The site posed a mixed chemical problem: a binder had to cover exposed leucine, valine and phenylalanine side chains while accommodating the charged residues and backbone groups around them. The target was a member of the disease resistance protein family from Malvaceae, possibly a single domain, and the binder was a helical miniprotein of 72 residues. All structures and binding effects described here were computed, not measured.

Target sequence: MRGPNIVVSTLCNKCLKLGLRAFNGKKMVCSAECFPKLDSLTLLGLFYLEEWKVDEGAMPTLRHLEIENCRKLKMLPDGLRFITTLRYLKIERMPMAFQDKLVEGGEDFYKVQHVPSIILPTVYLSYDP

Starting binder: MDIYEKQLKTFEEKVKKAKLSEDQTAEMYFIFAALVVIYEKQGKEEELLKILKSMNALEIKKMFIEMMRNLN

In silico complex, binder last:
């Protein structure tokens, strides 16, 4: 019997959604020749994923990227800076440290500064000490 | 053993035999995850198992790349 980590995983109309059932590794690598027509990638609840590497030339038509609840993922891959087709990046239920890297001045900002729409959670309260 | 466990066991044997680098291995597991998704969507989980049994890791990767080039 399949366990409680059943997550909708699908590939249709150039969209790939990966849940823990399909991928449970610590490292994910996307090389230059894979996914030449992929438009949308969703990484959902990849509980063990710590490192994601994207080679230059990988996913050359990618327009939409969503990352949700990948609690151990330390940073976005450097190679995202080459995906100039990327229009939409949504980050949900990620550690604060991960999200802090994506704001202007953060160490991952240069990887995604070309993306017109970046959606981060709004519930991160700021206050003056 | 359910069909996913059979697919994974077969795939792990192919990757181990290929003696890949850490990055090559990580890529192969990403490819495997995509293949599982593709074949499960089509209700063809047994077909994927047959394919995995008949191919080595390089052949699996080549098939995947061709499949991705031919997406509708």
């Amino acid at each position: 019997m399949r366990g409680p980590n059943i997550v909708v995983s699908t590939l249709c109309n150039k969209c790939l959604k990966l849940g823990l059932r399909a991928f449970n590794g610590k490292k994910m690598v996307c090389s230059a020749e894979c996914f030449p027509k992929l438009d949308s990638l969703t990484l959902l609840g990849l509980f063990y994923l710590e490192e994601w590497k994207v080679d230059e030339g990988a996913m050359p038509t990618l327009r939409h990227l969503e990352i949700e609840n990948c609690r151990k993922l330390k940073m976005l891959p450097d190679g995202l800076r080459f995906i100039t087709t990327l229009r939409y990046l949504k980050i949900e239920r990620m550690p604060m440290a991960f999200q802090d890297k994506l704001v202007e001045g953060g160490e991952d900002f240069y990887k995604v500064q070309h993306v017109p729409s970046i959606i981060l959670p709004t519930v991160y309260l700021s206050y003056d000490p | 053993m359910d069909i996913y466990e059979k697919q994974l066991k077969t795939f792990e044997e192919k990757v181990k035999k290929a003696k890949l680098s850490e990055d090559q291995t990580a890529e192969m597991y990403f490819i495997f995850a995509a293949l599982v998704v593709i074949y499960e969507k089509q209700g063809k989980e047994e077909e994927l198992l047959k394919i995995l049994k008949s191919m080595n890791a390089l052949e699996i990767k080549k098939m995947f790349i061709e499949m991705m080039r031919n997406l509708n």

Initially, binder helix 2 laid F30 and V37 on the nonpolar surface, while its D23 formed salt bridges with target K27 and K53. Helix 4 met the loop around target F35, and helix 1 reached target R21. Each step made one or more swaps in the baseline, the best binder up to that point.

## Step 1: Y29->H

For the binder carrying Y29->H, predicted association was about on par with the baseline, which was retained. Both rings at this helix 2 position only grazed target F23. A salt bridge appeared between binder K61 and target E33 without evident benefit.

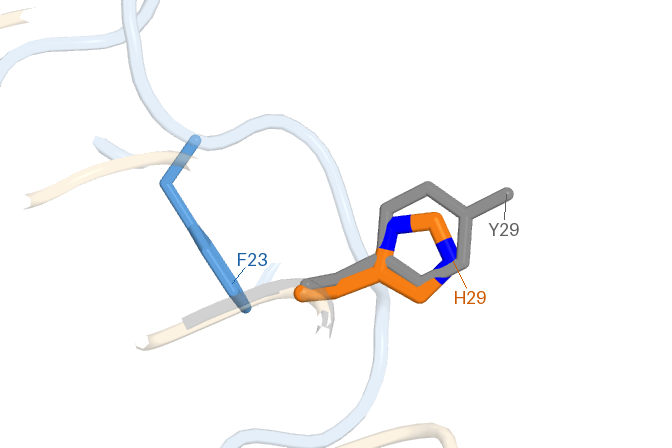
Y29->H beside target F23, with the old side chain gray, the new one orange and target residues blue. The close-ups each come from a single predicted structure, whose polar contacts are dashed; the discussion ignores those that don't recur across predictions.

## Step 2: M68->Q

Once M68->Q was made, the binder was predicted to grip more tightly, and the swap was carried forward. In helix 4, methionine had rested on target F35, whereas glutamine lay against target P36, possibly suiting a partly exposed loop edge. The binder K61 salt bridge also appeared, but had brought no gain in step 1.

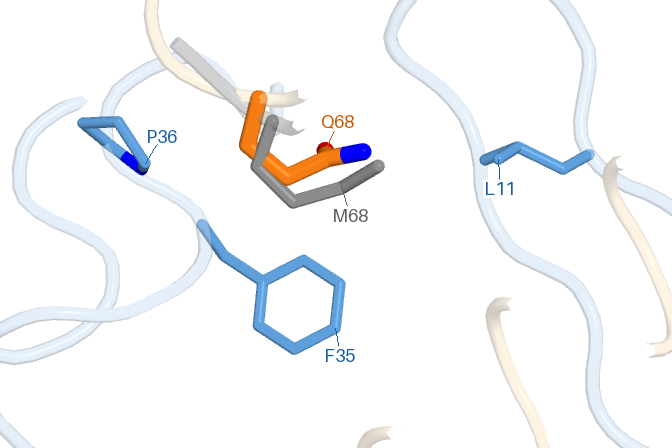
M68->Q with target L11, F35 and P36.

## Step 3: F30->I + V37->Y

The F30->I + V37->Y variant's modelled engagement faded sharply, and it was discarded. In helix 2, the smaller I30 lost target C30, while Y37 kept target L16 but traded S9, T10 and L11 for K17. Binder E27 also lost its hydrogen bond to the target S31 backbone. Either swap could have disturbed the fit.

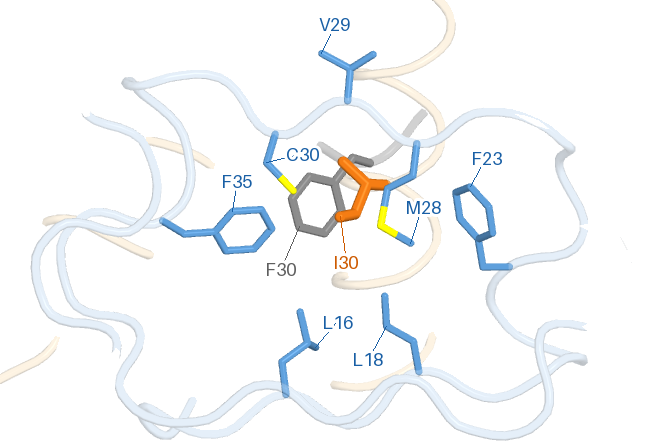
F30->I among target L18, M28, C30 and F35.

## Step 4: N72->F

Against the baseline, N72->F lost heavily on predicted affinity. The terminal asparagine had only brushed target K14, whereas phenylalanine lay against target K14 and K37. However, binder R69 and L71 lost their backbone hydrogen bonds to target K37, suggesting that accommodating the ring cost more than its packing returned.

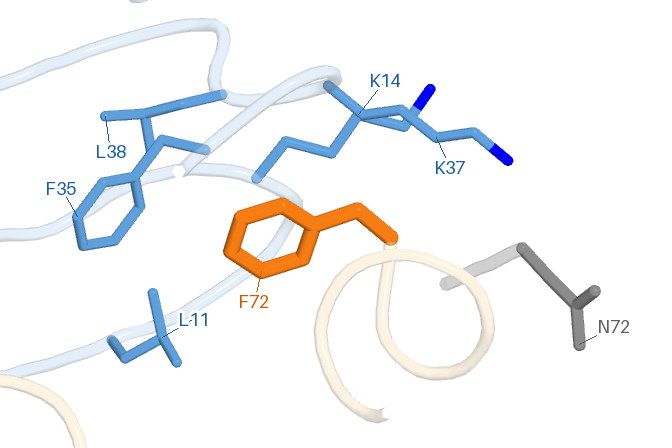
N72->F near target K14 and K37, with the old binder laid onto the new pose.

## Step 5: Y29->H + K41->R

The Y29->H + K41->R form was computed to grip more tightly and became the baseline. Binder H29 still only grazed target F23. In helix 2, K41 had leaned on target C12, whereas R41 hydrogen-bonded to the backbone of target C12 and C15. Arginine can donate to several carbonyls at once and was the likelier contributor, since Y29->H alone had been neutral on the earlier baseline.

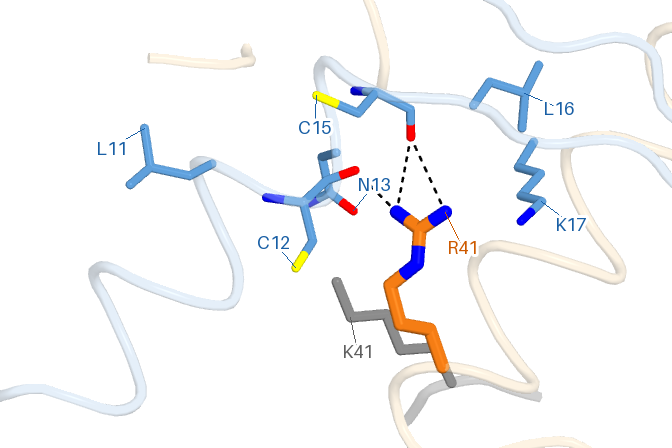
K41->R with target C12, N13 and C15.

## Step 6: H29->M + A34->R + L71->V

With H29->M + A34->R + L71->V, predicted association was strongly disfavored relative to the baseline. The variant could not be placed reliably, so its contacts were unknown. Binder H29 had made little contact, but A34 had sat against target L16 and F35, and binder L71 against target N13 and K14. Forcing arginine into alanine's nonpolar space was one plausible cause.

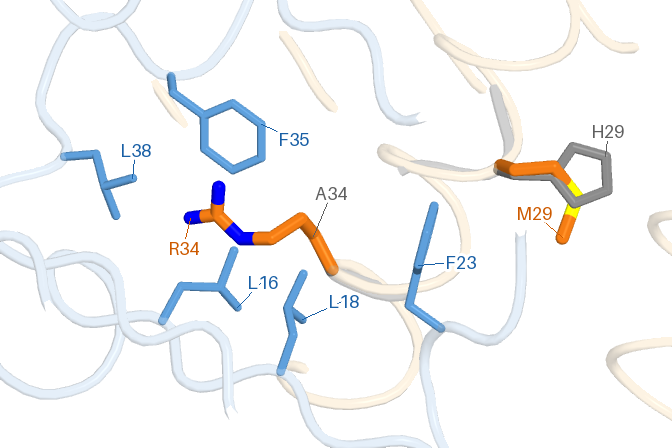
A34->R and H29->M near target L16, F23 and F35, with the variant laid onto the earlier pose.

## Step 7: E27->P + V37->L + F64->Y

Once E27->P + V37->L + F64->Y was introduced, the expected grip was far looser than the baseline's, and no dependable pose emerged. The original residues had contacted target S31, L16 and F35, respectively. Proline cannot reproduce glutamate's hydrogen bonds and may have distorted helix 2, although the two enlarged side chains could also have interfered.

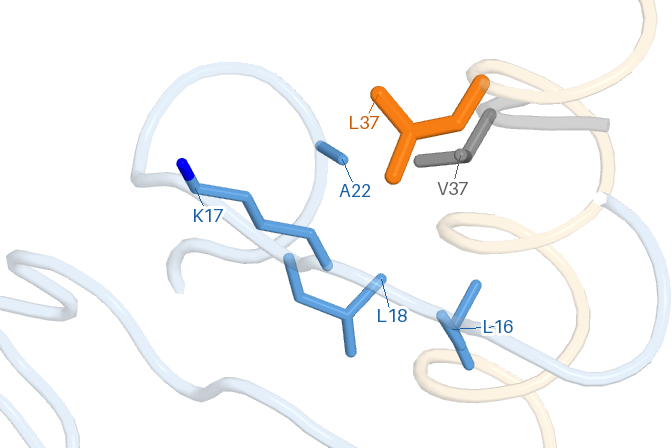
V37->L near target L16, K17 and L18, with the variant laid onto the earlier pose.

## Step 8: L8->R

The L8->R variant's predicted engagement remained roughly steady, and the baseline stood. Neither leucine nor arginine at this helix 1 position made lasting contact with the target.

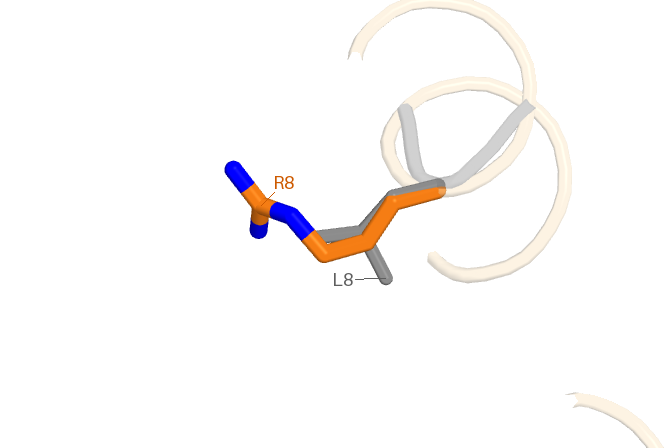
L8->R, with no target residue close enough to draw.

## Step 9: E27->N + F64->A + I65->F

Against the baseline, E27->N + F64->A + I65->F lost by a wide margin on computed affinity. Binder N27 still hydrogen-bonded to target S31. In helix 4, however, A64 gave up phenylalanine's packing against target C34 and F35, and binder F65 kept target C34 but lost E33. The pose shifted and the binder's L71 backbone released target K37, consistent with a poorly seated helix 4.

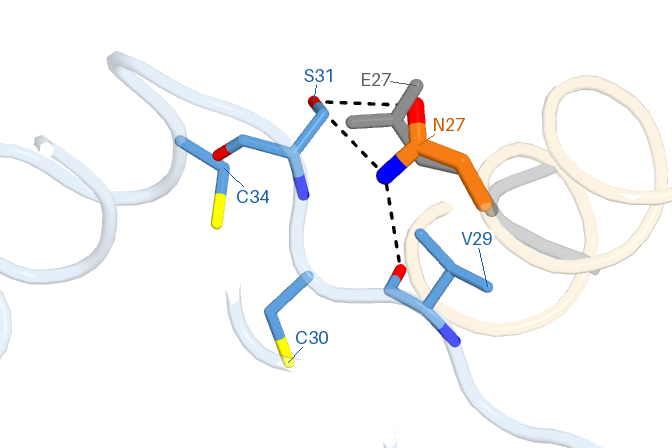
E27->N with target V29, S31 and C34.

## Step 10: E27->D + L71->K + N72->D

The E27->D + L71->K + N72->D form was predicted to grip far less tightly and was dropped. The shorter D27 kept a hydrogen bond to target S31 but lost the one to its backbone. In the binder's tail, positions 71 and 72 lost their backbone hydrogen bonds to target K37 and K14, respectively. Either region could have accounted for the decline.

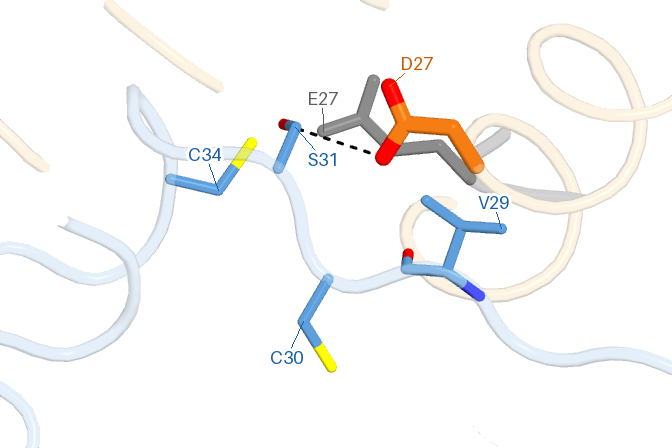
E27->D with target V29, S31 and C34.

## Step 11: E5->D

For the binder carrying E5->D, modelled association roughly matched the baseline, and the swap was not kept. It shortened a helix 1 side chain while preserving its charge, and neither acid engaged the target consistently.

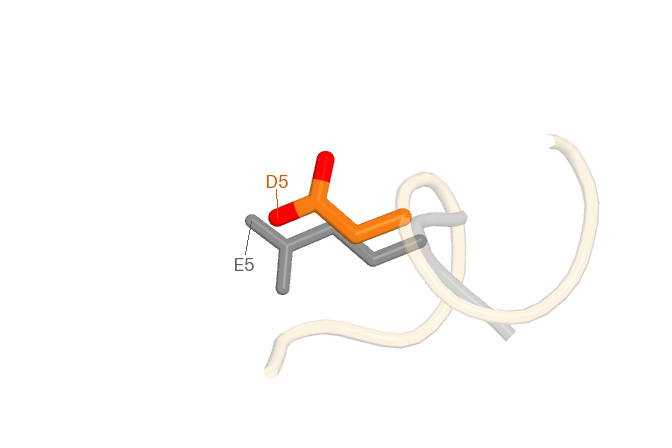
E5->D, with no target residue within drawing range.

## Step 12: V37->F + I38->V

With V37->F + I38->V in place, the binder was expected to hold far more loosely than the baseline. F37 added target K17 to valine's contact with target L16, while neither residue at binder position 38 made steady contact. Binder N72 lost its hydrogen bond to target K14. As in step 3, a ring at position 37 may have been too bulky.

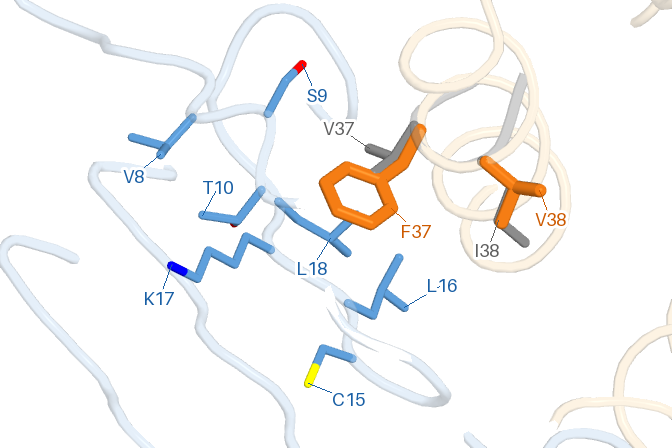
V37->F and I38->V near target L16 and K17.

## Step 13: V37->S + R41->Q

The V37->S + R41->Q variant's computed engagement fell far below the baseline's. Serine only skimmed target L16, where valine had packed, and glutamine rested on target L11 without arginine's bonds to the target C12 and C15 backbone. Nonpolar packing and polar anchoring were lost together, so their costs could not be separated.

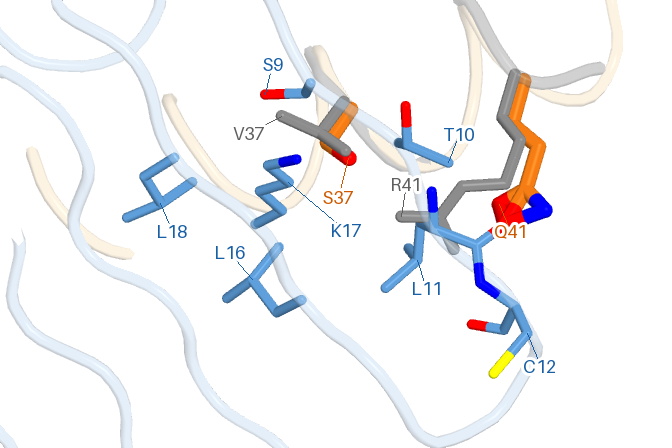
R41->Q and V37->S with target L11, C12 and L16.

## Step 14: Y4->E

Against the baseline, Y4->E lost on predicted affinity. The helix 1 tyrosine had lain against target R21 and hydrogen-bonded to its backbone. Glutamate made no lasting contact despite its complementary charge, and binder A33 lost target A22. Reach and packing apparently mattered more here than charge.

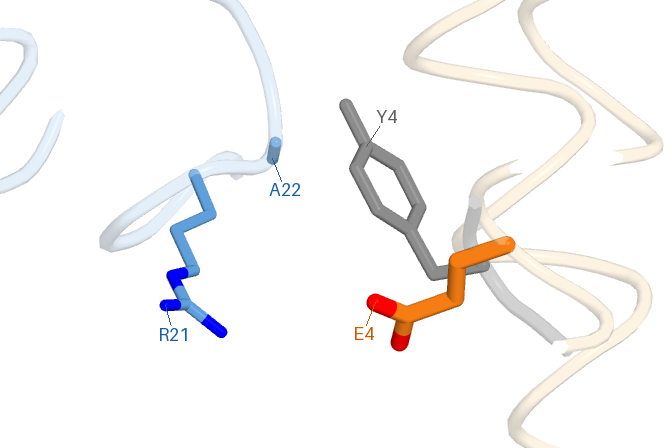
Y4->E with target R21 and A22.

## Step 15: E27->D + Q68->E

The E27->D + Q68->E form gripped far less tightly in the prediction and was set aside. Binder E68 kept target P36 and gained packing and a hydrogen bond at target F35, but binder D27 lost target V29 and the S31 backbone bond. The shortened acid may have been responsible, although the added negative charge could also have contributed.

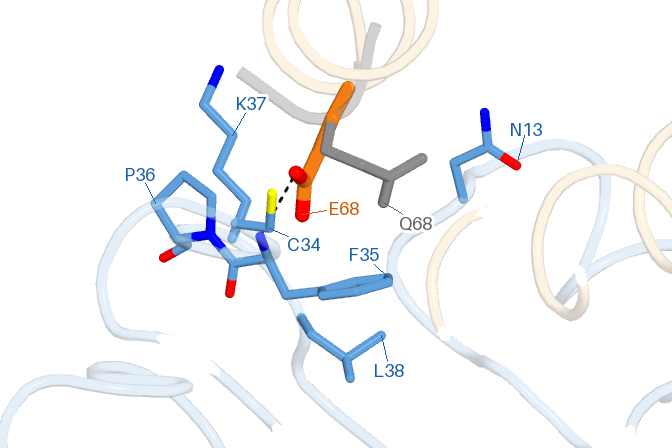
Q68->E with target F35, P36 and K37.

## Step 16: E22->Y + Q68->W

For the binder carrying E22->Y + Q68->W, computed association was disfavored relative to the baseline. Y22 in helix 2 settled against target K27, which glutamate had scarcely reached, and tryptophan spread beyond target P36 to F35, K37 and L38. These added contacts did not explain the loss.

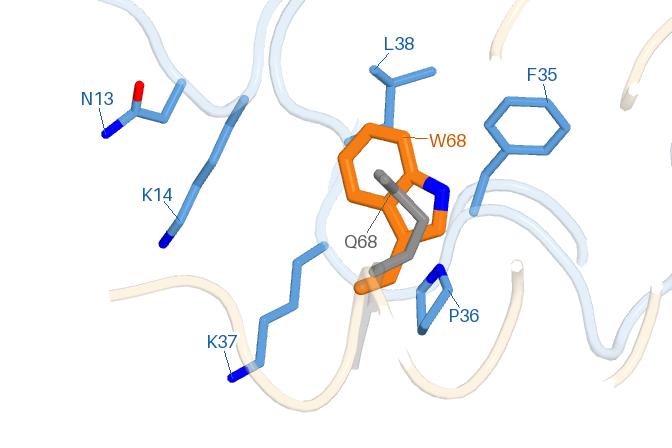
Q68->W with target F35, P36, K37 and L38.

## Step 17: E22->W + F30->W

Once E22->W + F30->W was made, the predicted grip was far looser than the baseline's, and the bound arrangement was uncertain. Binder E22 had been peripheral, whereas F30 had nestled among target L18, M28, C30 and F35. Tryptophan may have overfilled that pocket, though neither swap was tested alone.

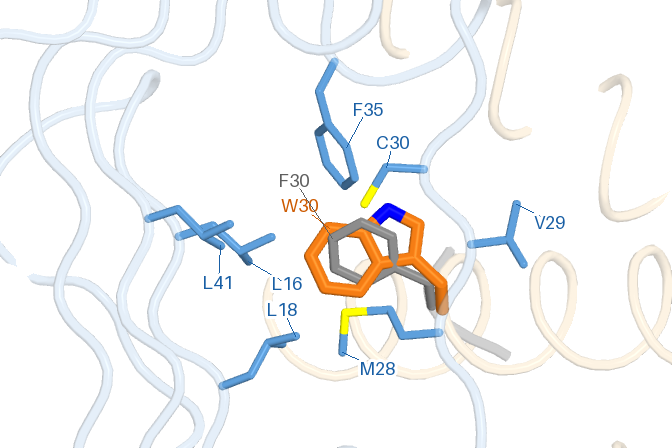
F30->W among target L18, M28, C30 and F35.

## Step 18: L8->R + A33->G + L52->F

The L8->R + A33->G + L52->F variant's predicted engagement intensified, and all three swaps were kept. Unlike leucine, R8 hydrogen-bonded to target N24 and the backbone of target R21 and A22. Binder G33 largely gave up alanine's packing against target L18, A22 and F23, while position 52 in helix 3 stayed off the interface. Binder E22 gained a salt bridge with target K27. Because L8->R alone had been neutral, one or both companion swaps probably helped arginine reach the loop.

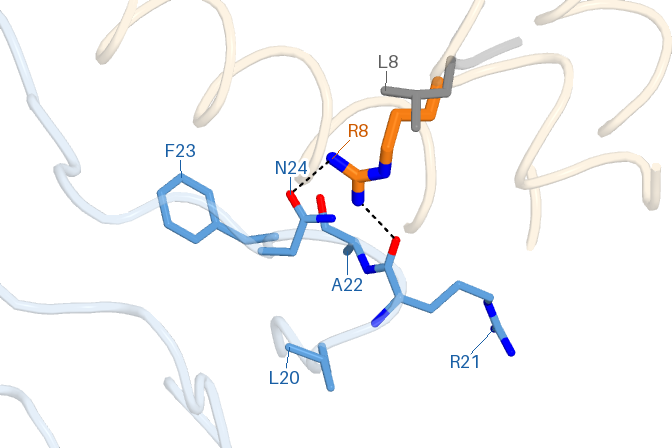
L8->R with target R21, A22 and N24.

## Final design and site preferences

The best design came from step 18 and carried L8->R + Y29->H + A33->G + K41->R + L52->F + M68->Q. It was predicted to bind far better than the starting binder, with a confidently modelled interface.

Final binder: MDIYEKQRKTFEEKVKKAKLSEDQTAEMHFIFGALVVIYERQGKEEELLKIFKSMNALEIKKMFIEMQRNLN

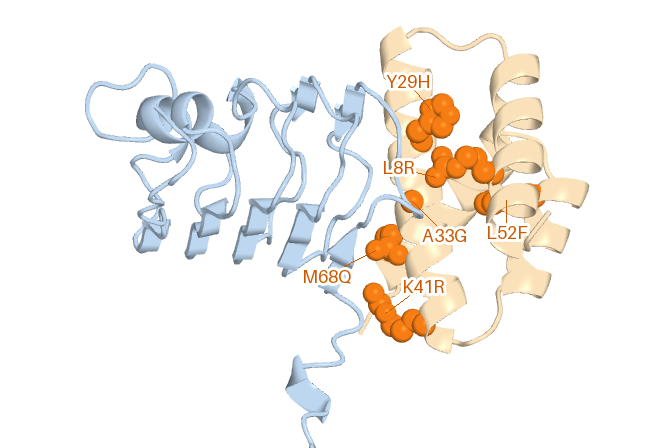
The final complex, with the target pale blue, the binder pale orange and side chains that differ from the start as orange spheres.

The predictions favored a closely fitted nonpolar center on binder helix 2: phenylalanine at 30 among target L18, M28, C30 and F35, with alanine at 34 and valine at 37 against target L16. On helix 4, F64 and I65 covered the loop around target C34, and glutamine was preferred to methionine at binder position 68.

Around that center, they favored polar side chains long enough to reach the target backbone: binder E27 at target S31, binder R41 at target C15 and, alongside its companion swaps, binder R8 at target R21 and A22. Binder Y4 packed against target R21, the backbone of binder R69 and L71 held target K37, and binder E22, D23, E40 and K61 supplied salt bridges.

The predictions disfavored glutamate at binder position 4 and phenylalanine at 72. They also disfavored variants that resized 30 or 37, charged 34, or replaced E27, F64 or L71, although that evidence came from combined swaps. Overall, they favored a snug center and preserved backbone hydrogen bonds over added aromatic bulk at the interface.